# Fitting an antibody to a helix and strand surface of a TusA family protein

A surface that mixes oily and charged groups sets a binder two tasks at once: it must cover the nonpolar parts, and it must compensate any polar group it takes out of water. The site considered here, on a sulfurtransferase TusA family protein from a Gammaproteobacteria bacterium, is such a surface. A helical stretch bearing tyrosines and prolines lies beside strands carrying both aliphatic and acidic side chains.

Target sequence: MNPDKNTLDTIGLLCPIPLIRAQDFVRELAPGTKFLLLASDPGVYYDIPAWCRMHGHELVSVEETQSECVIQMWIQTANKA

Starting antibody Fv: VH: EVQLVESGGGLVQPGGSLRLSCAASGFSDNVINIHWVRQAPGKGLEWVAYIFEEIKKKSYADSVKGRFTISADTSKNTAYLQMNSLRAEDTAVYYCARGSKETFGAFEYWGQGTLVTVSS VL: DIQMTQSPSSLSASVGDRVTITCRASQSIGNSLAWYQQKPGKAPKLLIYSASTLQSGVPSRFSGSRSGTDFTLTISSLQPEDFATYYCQQYNGFKFTSTFGQGTKVEIK

Modelled complex:
Amino acid sequence: MNPDKNTLDTIGLLCPIPLIRAQDFVRELAPGTKFLLLASDPGVYYDIPAWCRMHGHELVSVEETQSECVIQMWIQTANKA
Amino acid sequence: EVQLVESGGGLVQPGGSLRLSCAASGFSDNVINIHWVRQAPGKGLEWVAYIFEEIKKKSYADSVKGRFTISADTSKNTAYLQMNSLRAEDTAVYYCARGSKETFGAFEYWGQGTLVTVSS
Amino acid sequence: DIQMTQSPSSLSASVGDRVTITCRASQSIGNSLAWYQQKPGKAPKLLIYSASTLQSGVPSRFSGSRSGTDFTLTISSLQPEDFATYYCQQYNGFKFTSTFGQGTKVEIK
């Protein structure tokens, strides 16, 4: 259970599912909100930046944990609804 | 058509500098995800450096760290390798290469290479 | 750093032979291994990625397999166009680094 409403867990899901989940998740967020995307499919390195460019979101940072091979993407939603 | 084209190779003295370019065209994902791989005459392949501009990631092989700098210009779909303090052992054909969403870090696409010769 | 030990460094074979080339990783890399073919004066060509996935347009006589940190490229029946140098590459997917094996030259007997 993810207690932080600004964290979207897509670990174990294959592309394009993490992107689809991110699109749905952002609809519930106010403009200019930061959220954390967790993923394990490296396809997100291609899908998420393209989606951010298309919709005016900002990919703030990308980090990986060594112990579990988890991709962490901090994303700021566009300032415009 | 998908294409990678290297340029900027040439003859340079030890301690000199060169800047290589890798121009990408025809990629539908508009991603700058470029690796440089070099091959000394008669030798094997050696990975040199990497940039994935869209996620702000760079890395370098230990053999070039501190001497080479990789960068990108997204408006030109081009990656650059700035090579400083060149040594004789940097003499090689320099390829740029990239993967795809499906192959990720395996290089589906390669340029034809540009020769760098470091010699007195 | 992950080291890739490729063997043999060269081999001689005849058309029709089964050829086996191996790479050993110094630590676990999962399935993040690719195989390349390179002919003189040409850029390398991707044959196999993810240890065993055949790249589009590559003949089915090429196959790859993994047992732990040992990886194998097999050519089931060598053809005249297969005389080339072969390289393995590890591509640790989250670290953006890469290492090649030293290569295997496949020559006509």

All structures here are predicted, and every verdict on binding is computed from them rather than measured. Antibody residues are marked HC (heavy chain) or LC (light chain) and numbered sequentially along each chain; unmarked residues belong to the target. Each variant is built on and compared with the parent, the best design up to that point.

## The loops facing the helix and strands

The first variant is HC F52Y + HC G99I + LC G93K. In the starting design, HC Phe52 rests against Tyr45 and Tyr46, while HC Gly99 grazes Tyr46 and LC Gly93 grazes Tyr45. The combination is predicted to improve binding and becomes the parent. HC Tyr52 hydrogen-bonds to the Tyr45 backbone while staying against Tyr46, HC Ile99 packs on Tyr46, and LC Lys93 lies against Pro42. HC Ile55 and LC Phe94 also gain packing, though HC Asn33 loses its hydrogen bond to Tyr46. Adding a hydroxyl and filling space left by glycines could both contribute, but their shares cannot be separated.

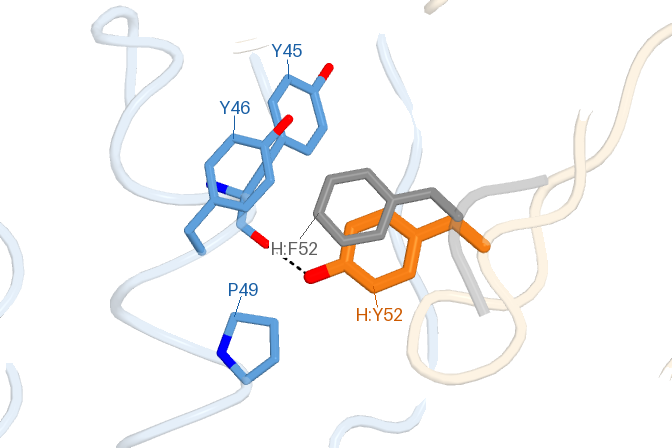
HC F52Y beside Tyr45, Tyr46 and Pro49, with the old side chain gray, the new one orange and target residues blue. Only one of the repeated predictions is pictured each time, with dashes for its possible hydrogen bonds; the text counts only contacts that most of the models share.

In HC K56H + HC S100T, the outgoing lysine only brushes Leu59 and Val60, and the serine has no consistent partner. This variant ranks better, so both swaps are carried forward. HC His56 forms a hydrogen bond to the Leu59 backbone, and HC Thr100 just reaches Tyr46. A compact polar ring may meet a strand's exposed backbone more readily than a flexible lysine, although the histidine is not tested alone.

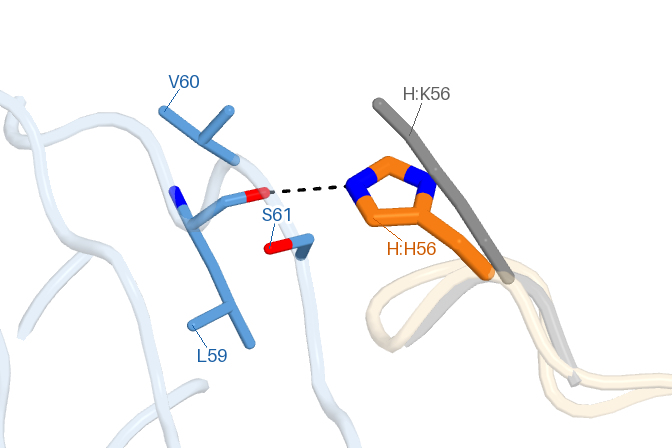
HC K56H with Leu59, Val60 and Ser61.

HC H56L + LC F94L + LC K95N changes that histidine, the LC Phe94 ring that covers Pro42, Tyr45, Glu68 and Ile71, and the lysine that forms a salt bridge with Glu68. The swaps are expected to hurt and are not kept. HC Leu56 cannot make the side-chain hydrogen bond, and LC Asn95 has no charge to offer Glu68. LC Leu94 packs on Glu64, Gln66, Cys69 and Ile71 and bonds to Tyr45 through its backbone. The new contacts apparently fail to repay those lost.

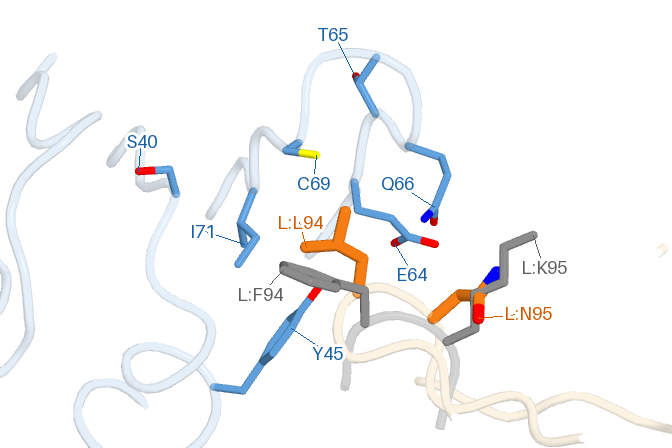
LC F94L + LC K95N among target residues including Tyr45, Glu64, Gln66, Cys69 and Ile71.

## CDR-H3 and Tyr46

HC I99R + HC T100R + HC F104Y alters the loop over Tyr46. The isoleucine packs on that ring, the threonine skims it, and the phenylalanine covers it along with Pro42 and Gly43. The variant ranks far worse, and the parent stands. HC Arg99 hydrogen-bonds to Tyr46, but HC Arg100 finds no stable partner and HC Tyr104 keeps only a slight touch on Pro42 and Gly43. Losing nonpolar packing while adding charges without salt bridges is a plausible cause.

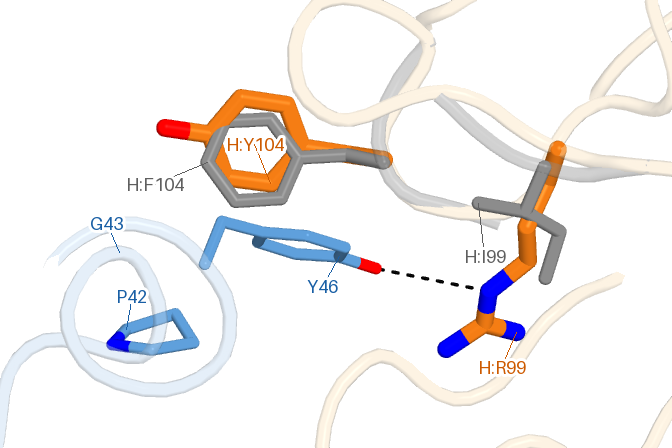
HC F104Y + HC I99R with Pro42, Gly43 and Tyr46.

HC F104E, on its own, puts an acid in place of the ring lying on Pro42, Gly43 and Tyr46. Binding is predicted to improve, and this becomes the parent. The ring's packing is gone, and the backbone of HC Glu104 now hydrogen-bonds to Tyr46. Since the bond comes from the main chain, the swap may work by letting the loop settle differently. The contacts show no direct role for the carboxylate.

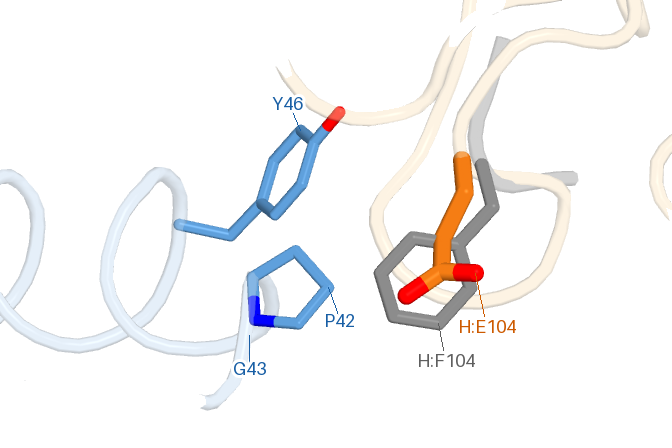
HC F104E with Pro42, Gly43 and Tyr46.

HC E104S then shortens and neutralizes the residue whose backbone bonds to Tyr46. This is expected to hurt, so the glutamate stays. HC Ser104 makes no lasting contact with the target, though HC Ile55 gains packing on Tyr45. Merely removing the phenylalanine therefore seems insufficient to make the bond: the side chain appears to influence where the backbone sits.

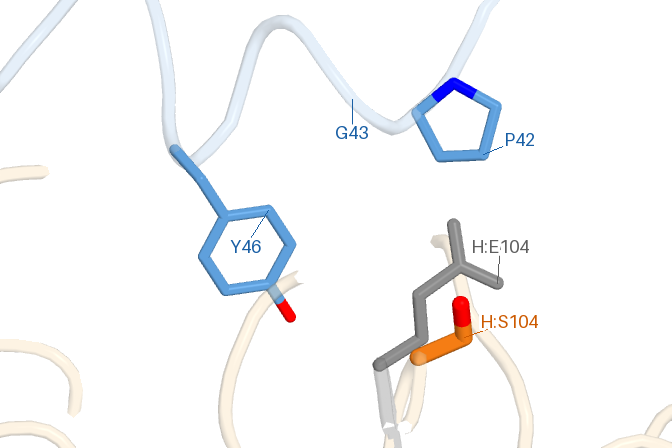
HC E104S with Pro42, Gly43 and Tyr46.

## The side chains surrounding Tyr45 and Tyr46

HC Y52F + HC K101Y + LC K95Y removes the hydroxyl that bonds to the Tyr45 backbone, the HC lysine that lies along Tyr46 and pairs with Asp47, and the LC lysine paired with Glu68. The set is predicted to impair binding greatly and is discarded. All the new rings find packing: HC Phe52 on Tyr45 and Tyr46, HC Tyr101 on Gly43 and Tyr46, and LC Tyr95 on Glu64 and Glu68, with a hydrogen bond to the Thr65 backbone. Yet the salt bridges vanish, as does the HC Glu104 bond. Aromatic surface seems a poor exchange for these polar links.

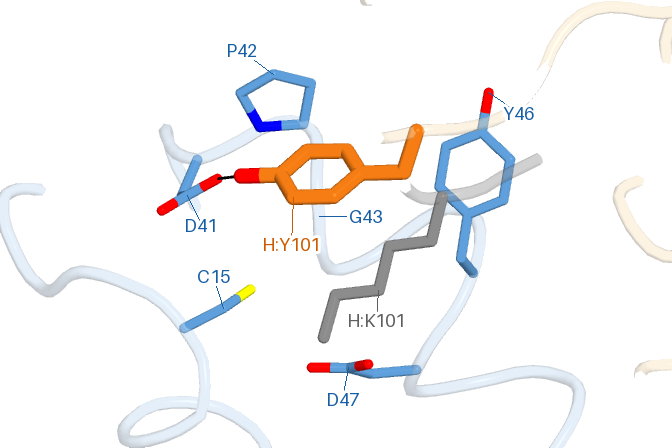
HC K101Y with nearby target residues including Gly43, Tyr46 and Asp47.

Next comes HC Y52S + HC K57R + LC F94M. In the parent, the tyrosine bonds to the Tyr45 backbone and the phenylalanine spans Pro42, Tyr45, Glu68 and Ile71. The lysine packs on Val62, bonds to its backbone and pairs with Glu64. The variant ranks far below the parent. HC Ser52 loses touch with the target, and HC Arg57 retains only the Glu64 salt bridge, while LC Met94 still packs on Pro42 and Ile71. Serine is probably too short to deliver its hydroxyl, and arginine may preserve lysine's charge without its fit.

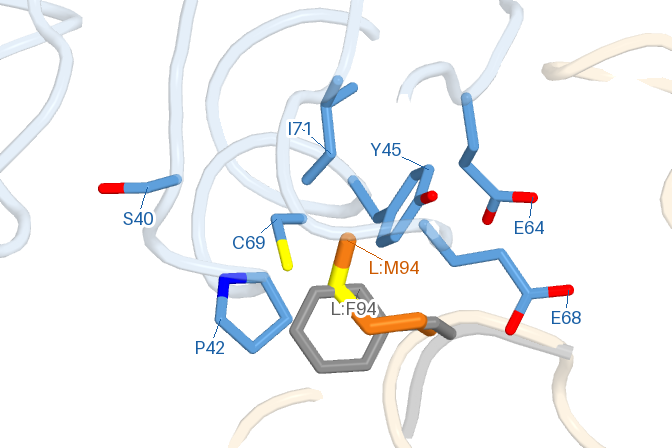
LC F94M among target residues including Pro42, Tyr45, Glu68 and Ile71.

HC E104D + LC F94A shortens both the glutamate that bonds through its backbone to Tyr46 and the ring reaching from Pro42 to Ile71. A large loss of binding is predicted, and neither swap is kept. HC Asp104 merely grazes Tyr46, and LC Ala94 barely reaches Tyr45 and Glu64. Farther away, HC His56 loses its bond to Leu59 and HC Lys57 its salt bridge to Glu64, suggesting that the whole interface loosens.

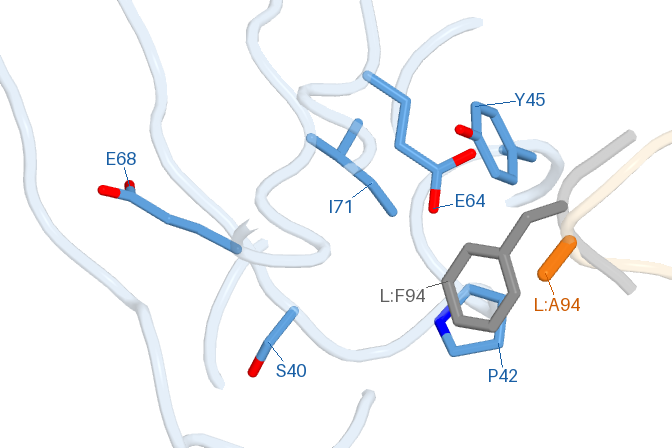
LC F94A with target residues including Pro42, Tyr45, Glu64 and Ile71.

LC F96W enlarges a ring that rests on Tyr45. This single swap is expected to hurt badly, leaving the parent in place. LC Trp96 keeps the Tyr45 contact and adds Glu64, but LC Phe94 leaves Pro42, LC Lys95 loses its salt bridge, and HC Glu104 loses its hydrogen bond. The bulkier indole likely displaces its neighbors, showing how a local gain in contact can be costly elsewhere.

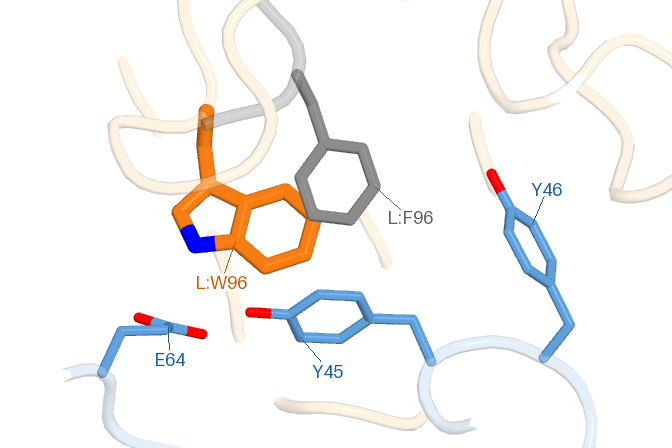
LC F96W with Tyr45, Tyr46 and Glu64.

LC F94M now appears alone, replacing the ring on Pro42, Tyr45, Glu68 and Ile71. It ranks about level with the parent, which is retained. LC Met94 packs on Tyr45, Glu64, Glu68 and Ile71, while HC Glu104 comes near the like-charged Asp41. A long, flexible nonpolar chain can apparently stand in for the ring. This also suggests that the earlier setback with LC F94M owed more to its heavy-chain companions.

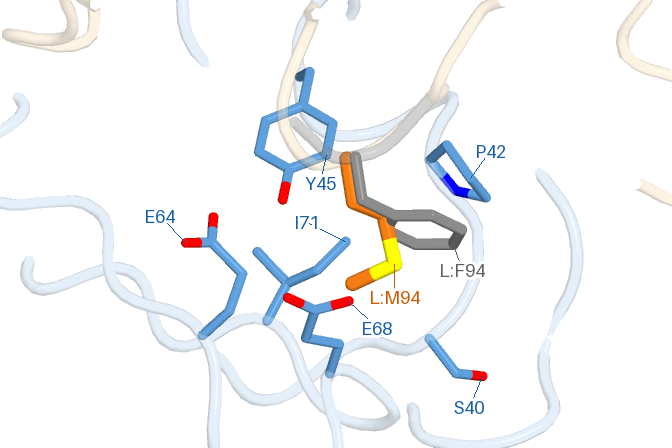
LC F94M with target residues including Tyr45, Glu64, Glu68 and Ile71.

## CDR-H2, CDR-L3 and the rim of the site

HC I55S + HC K57R + LC F96Y changes the isoleucine nestled among Pro49, Leu59 and Val62, the lysine holding Val62 and Glu64, and the ring on Tyr45. The variant ranks far worse and is dropped. Its position on the target cannot be modelled reliably, so no new contacts can be assigned. Serine would be expected to cover that nonpolar patch poorly, but any of the swaps could be responsible.

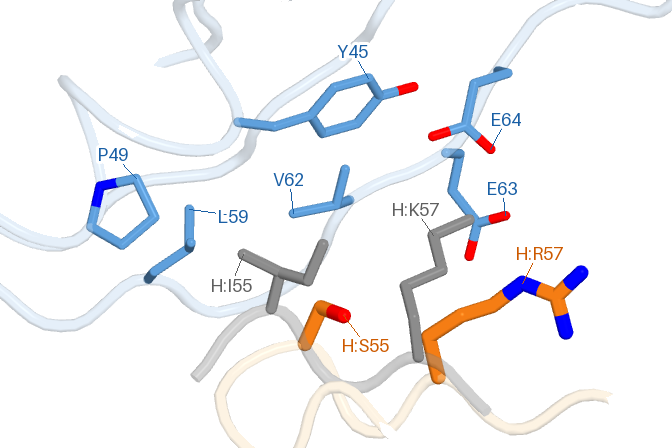
HC I55S + HC K57R, laid onto the parent's pose, with target residues including Pro49, Leu59, Val62 and Glu64.

HC H56K + HC K101Y exchanges the histidine bonded to the Leu59 backbone and the lysine engaging Tyr46 and Asp47. The pair is predicted to impair binding severely and is not adopted. HC Lys56 only brushes Val60, and HC Tyr101 packs on Gly43 and Tyr46 with no salt bridge. The HC Glu104 bond and the hold of LC Lys95 on Glu68 also disappear. Both variants carrying HC Tyr101 lose the Asp47 pairing, which points to a role for the positive charge without isolating it.

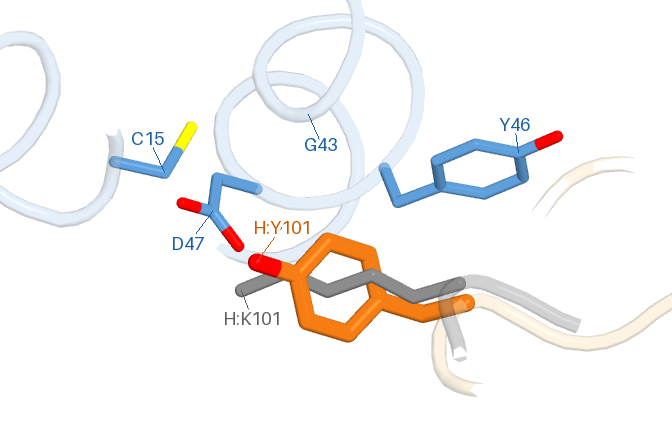
HC K101Y with Cys15, Gly43, Tyr46 and Asp47.

In HC E54Q + LC F96Y, the original glutamate lies against Pro49 and Arg53 and forms a salt bridge with the latter, while the phenylalanine contacts Tyr45. These swaps are expected to hurt greatly, and the parent remains. Again the complex has no dependable predicted arrangement. Glutamine gives up the charge that complements Arg53, but LC F96Y is common to both unresolved variants so far, so its added hydroxyl is also suspect.

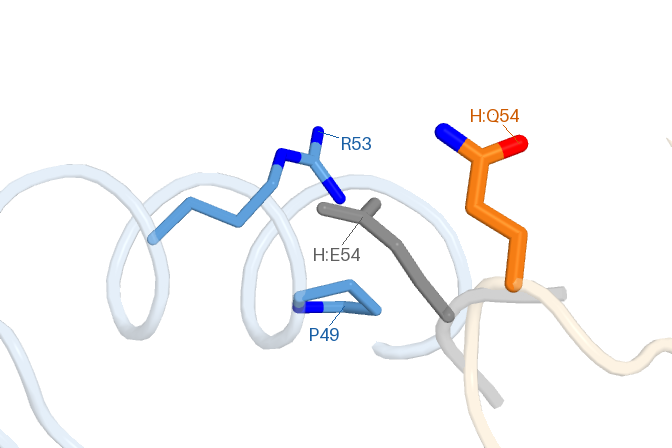
HC E54Q with Pro49 and Arg53.

LC F94S + LC F96L removes both light-chain rings from Tyr45, the former also from Pro42, Glu68 and Ile71. Ranking far worse, the variant is set aside. LC Ser94 keeps only a hydrogen bond from its backbone to Tyr45, and LC Leu96 just touches Tyr46. HC Ile55 and HC Lys57 leave Val62 and pack on Tyr45, as though the heavy chain shifts toward the vacated space.

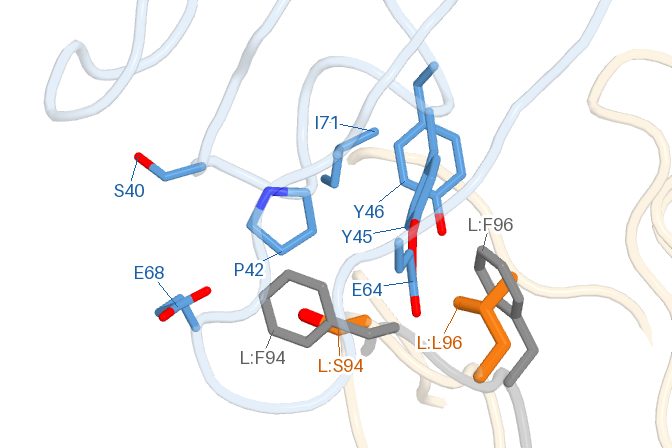
LC F94S + LC F96L with target residues including Pro42, Tyr45, Tyr46 and Ile71.

HC E54R + HC K57R + HC T100I replaces the partner of Arg53, the lysine on Val62 and Glu64, and the threonine skimming Tyr46. The prediction is for greatly impaired binding, so the parent is unchanged. No trustworthy pose emerges. Repulsion between HC Arg54 and Arg53 is a reasonable guess, though HC K57R has also accompanied large setbacks before.

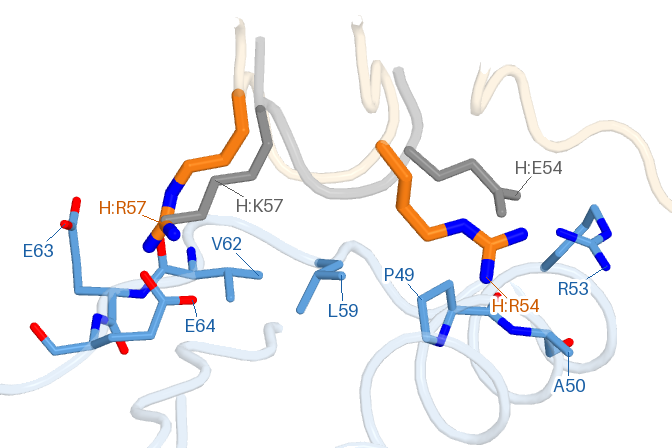
HC K57R + HC E54R, laid onto the parent's pose, with target residues including Arg53, Val62 and Glu64.

LC F94S by itself puts a small polar group where the ring covers Pro42, Tyr45, Glu68 and Ile71. It ranks worse and is not retained. LC Ser94 still touches Tyr45 and Glu68 but reaches neither Pro42 nor Ile71, and HC Lys57 loses its bond to the Val62 backbone. Set beside methionine, serine suggests that nonpolar reach matters here. The drop is smaller than with LC F94S + LC F96L, implying that the leucine adds its own cost.

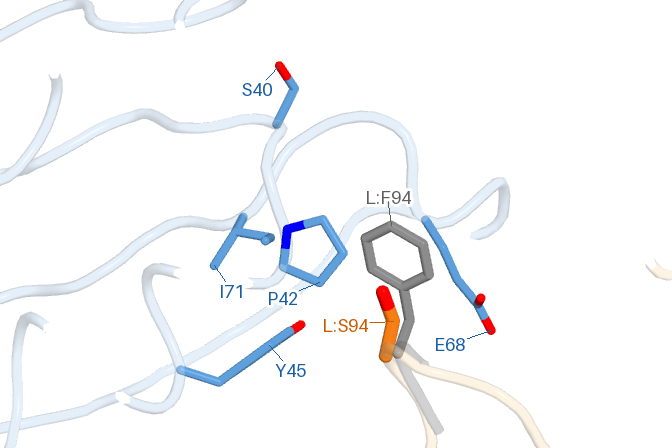
LC F94S with Ser40, Pro42, Tyr45, Glu68 and Ile71.

## The interface as a whole

The best design carries HC F52Y + HC K56H + HC G99I + HC S100T + HC F104E + LC G93K. It ranks far better than the starting antibody, and its interface is predicted with confidence.

Final sequence: VH: EVQLVESGGGLVQPGGSLRLSCAASGFSDNVINIHWVRQAPGKGLEWVAYIYEEIHKKSYADSVKGRFTISADTSKNTAYLQMNSLRAEDTAVYYCARITKETEGAFEYWGQGTLVTVSS VL: DIQMTQSPSSLSASVGDRVTITCRASQSIGNSLAWYQQKPGKAPKLLIYSASTLQSGVPSRFSGSRSGTDFTLTISSLQPEDFATYYCQQYNKFKFTSTFGQGTKVEIK

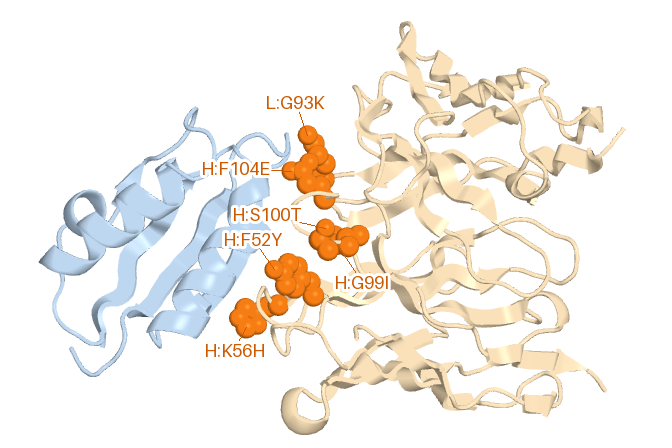
The final complex, with the target pale blue, the binder pale orange and side chains that differ from the start as orange spheres.

The predictions favor close nonpolar cover around Tyr45 and Tyr46. LC 96 prefers phenylalanine, and LC 94 needs a sizable nonpolar side chain that reaches Ile71, with phenylalanine and methionine about equal. HC Ile99 covers Tyr46, LC Lys93 covers Pro42, and HC Ile55 fills the patch of Pro49, Leu59 and Val62. At HC 104, glutamate is favored over phenylalanine or serine, apparently by supporting a backbone bond to Tyr46.

Around this core, the favored design meets the target's backbone with HC Tyr52, HC His56 and HC Lys57. It also matches charges, pairing HC Glu54 with Arg53, HC Lys57 with Glu64, HC Lys101 with Asp47 and LC Lys95 with Glu68. These preferences are less certain, because they rest on variants with several swaps.

The clearest things to avoid are tryptophan at LC 96 and serine at LC 94 or HC 104. More tentatively, the predictions disfavor tyrosine or leucine at LC 96, arginine at HC 57, and any trade of a salt bridge for extra packing.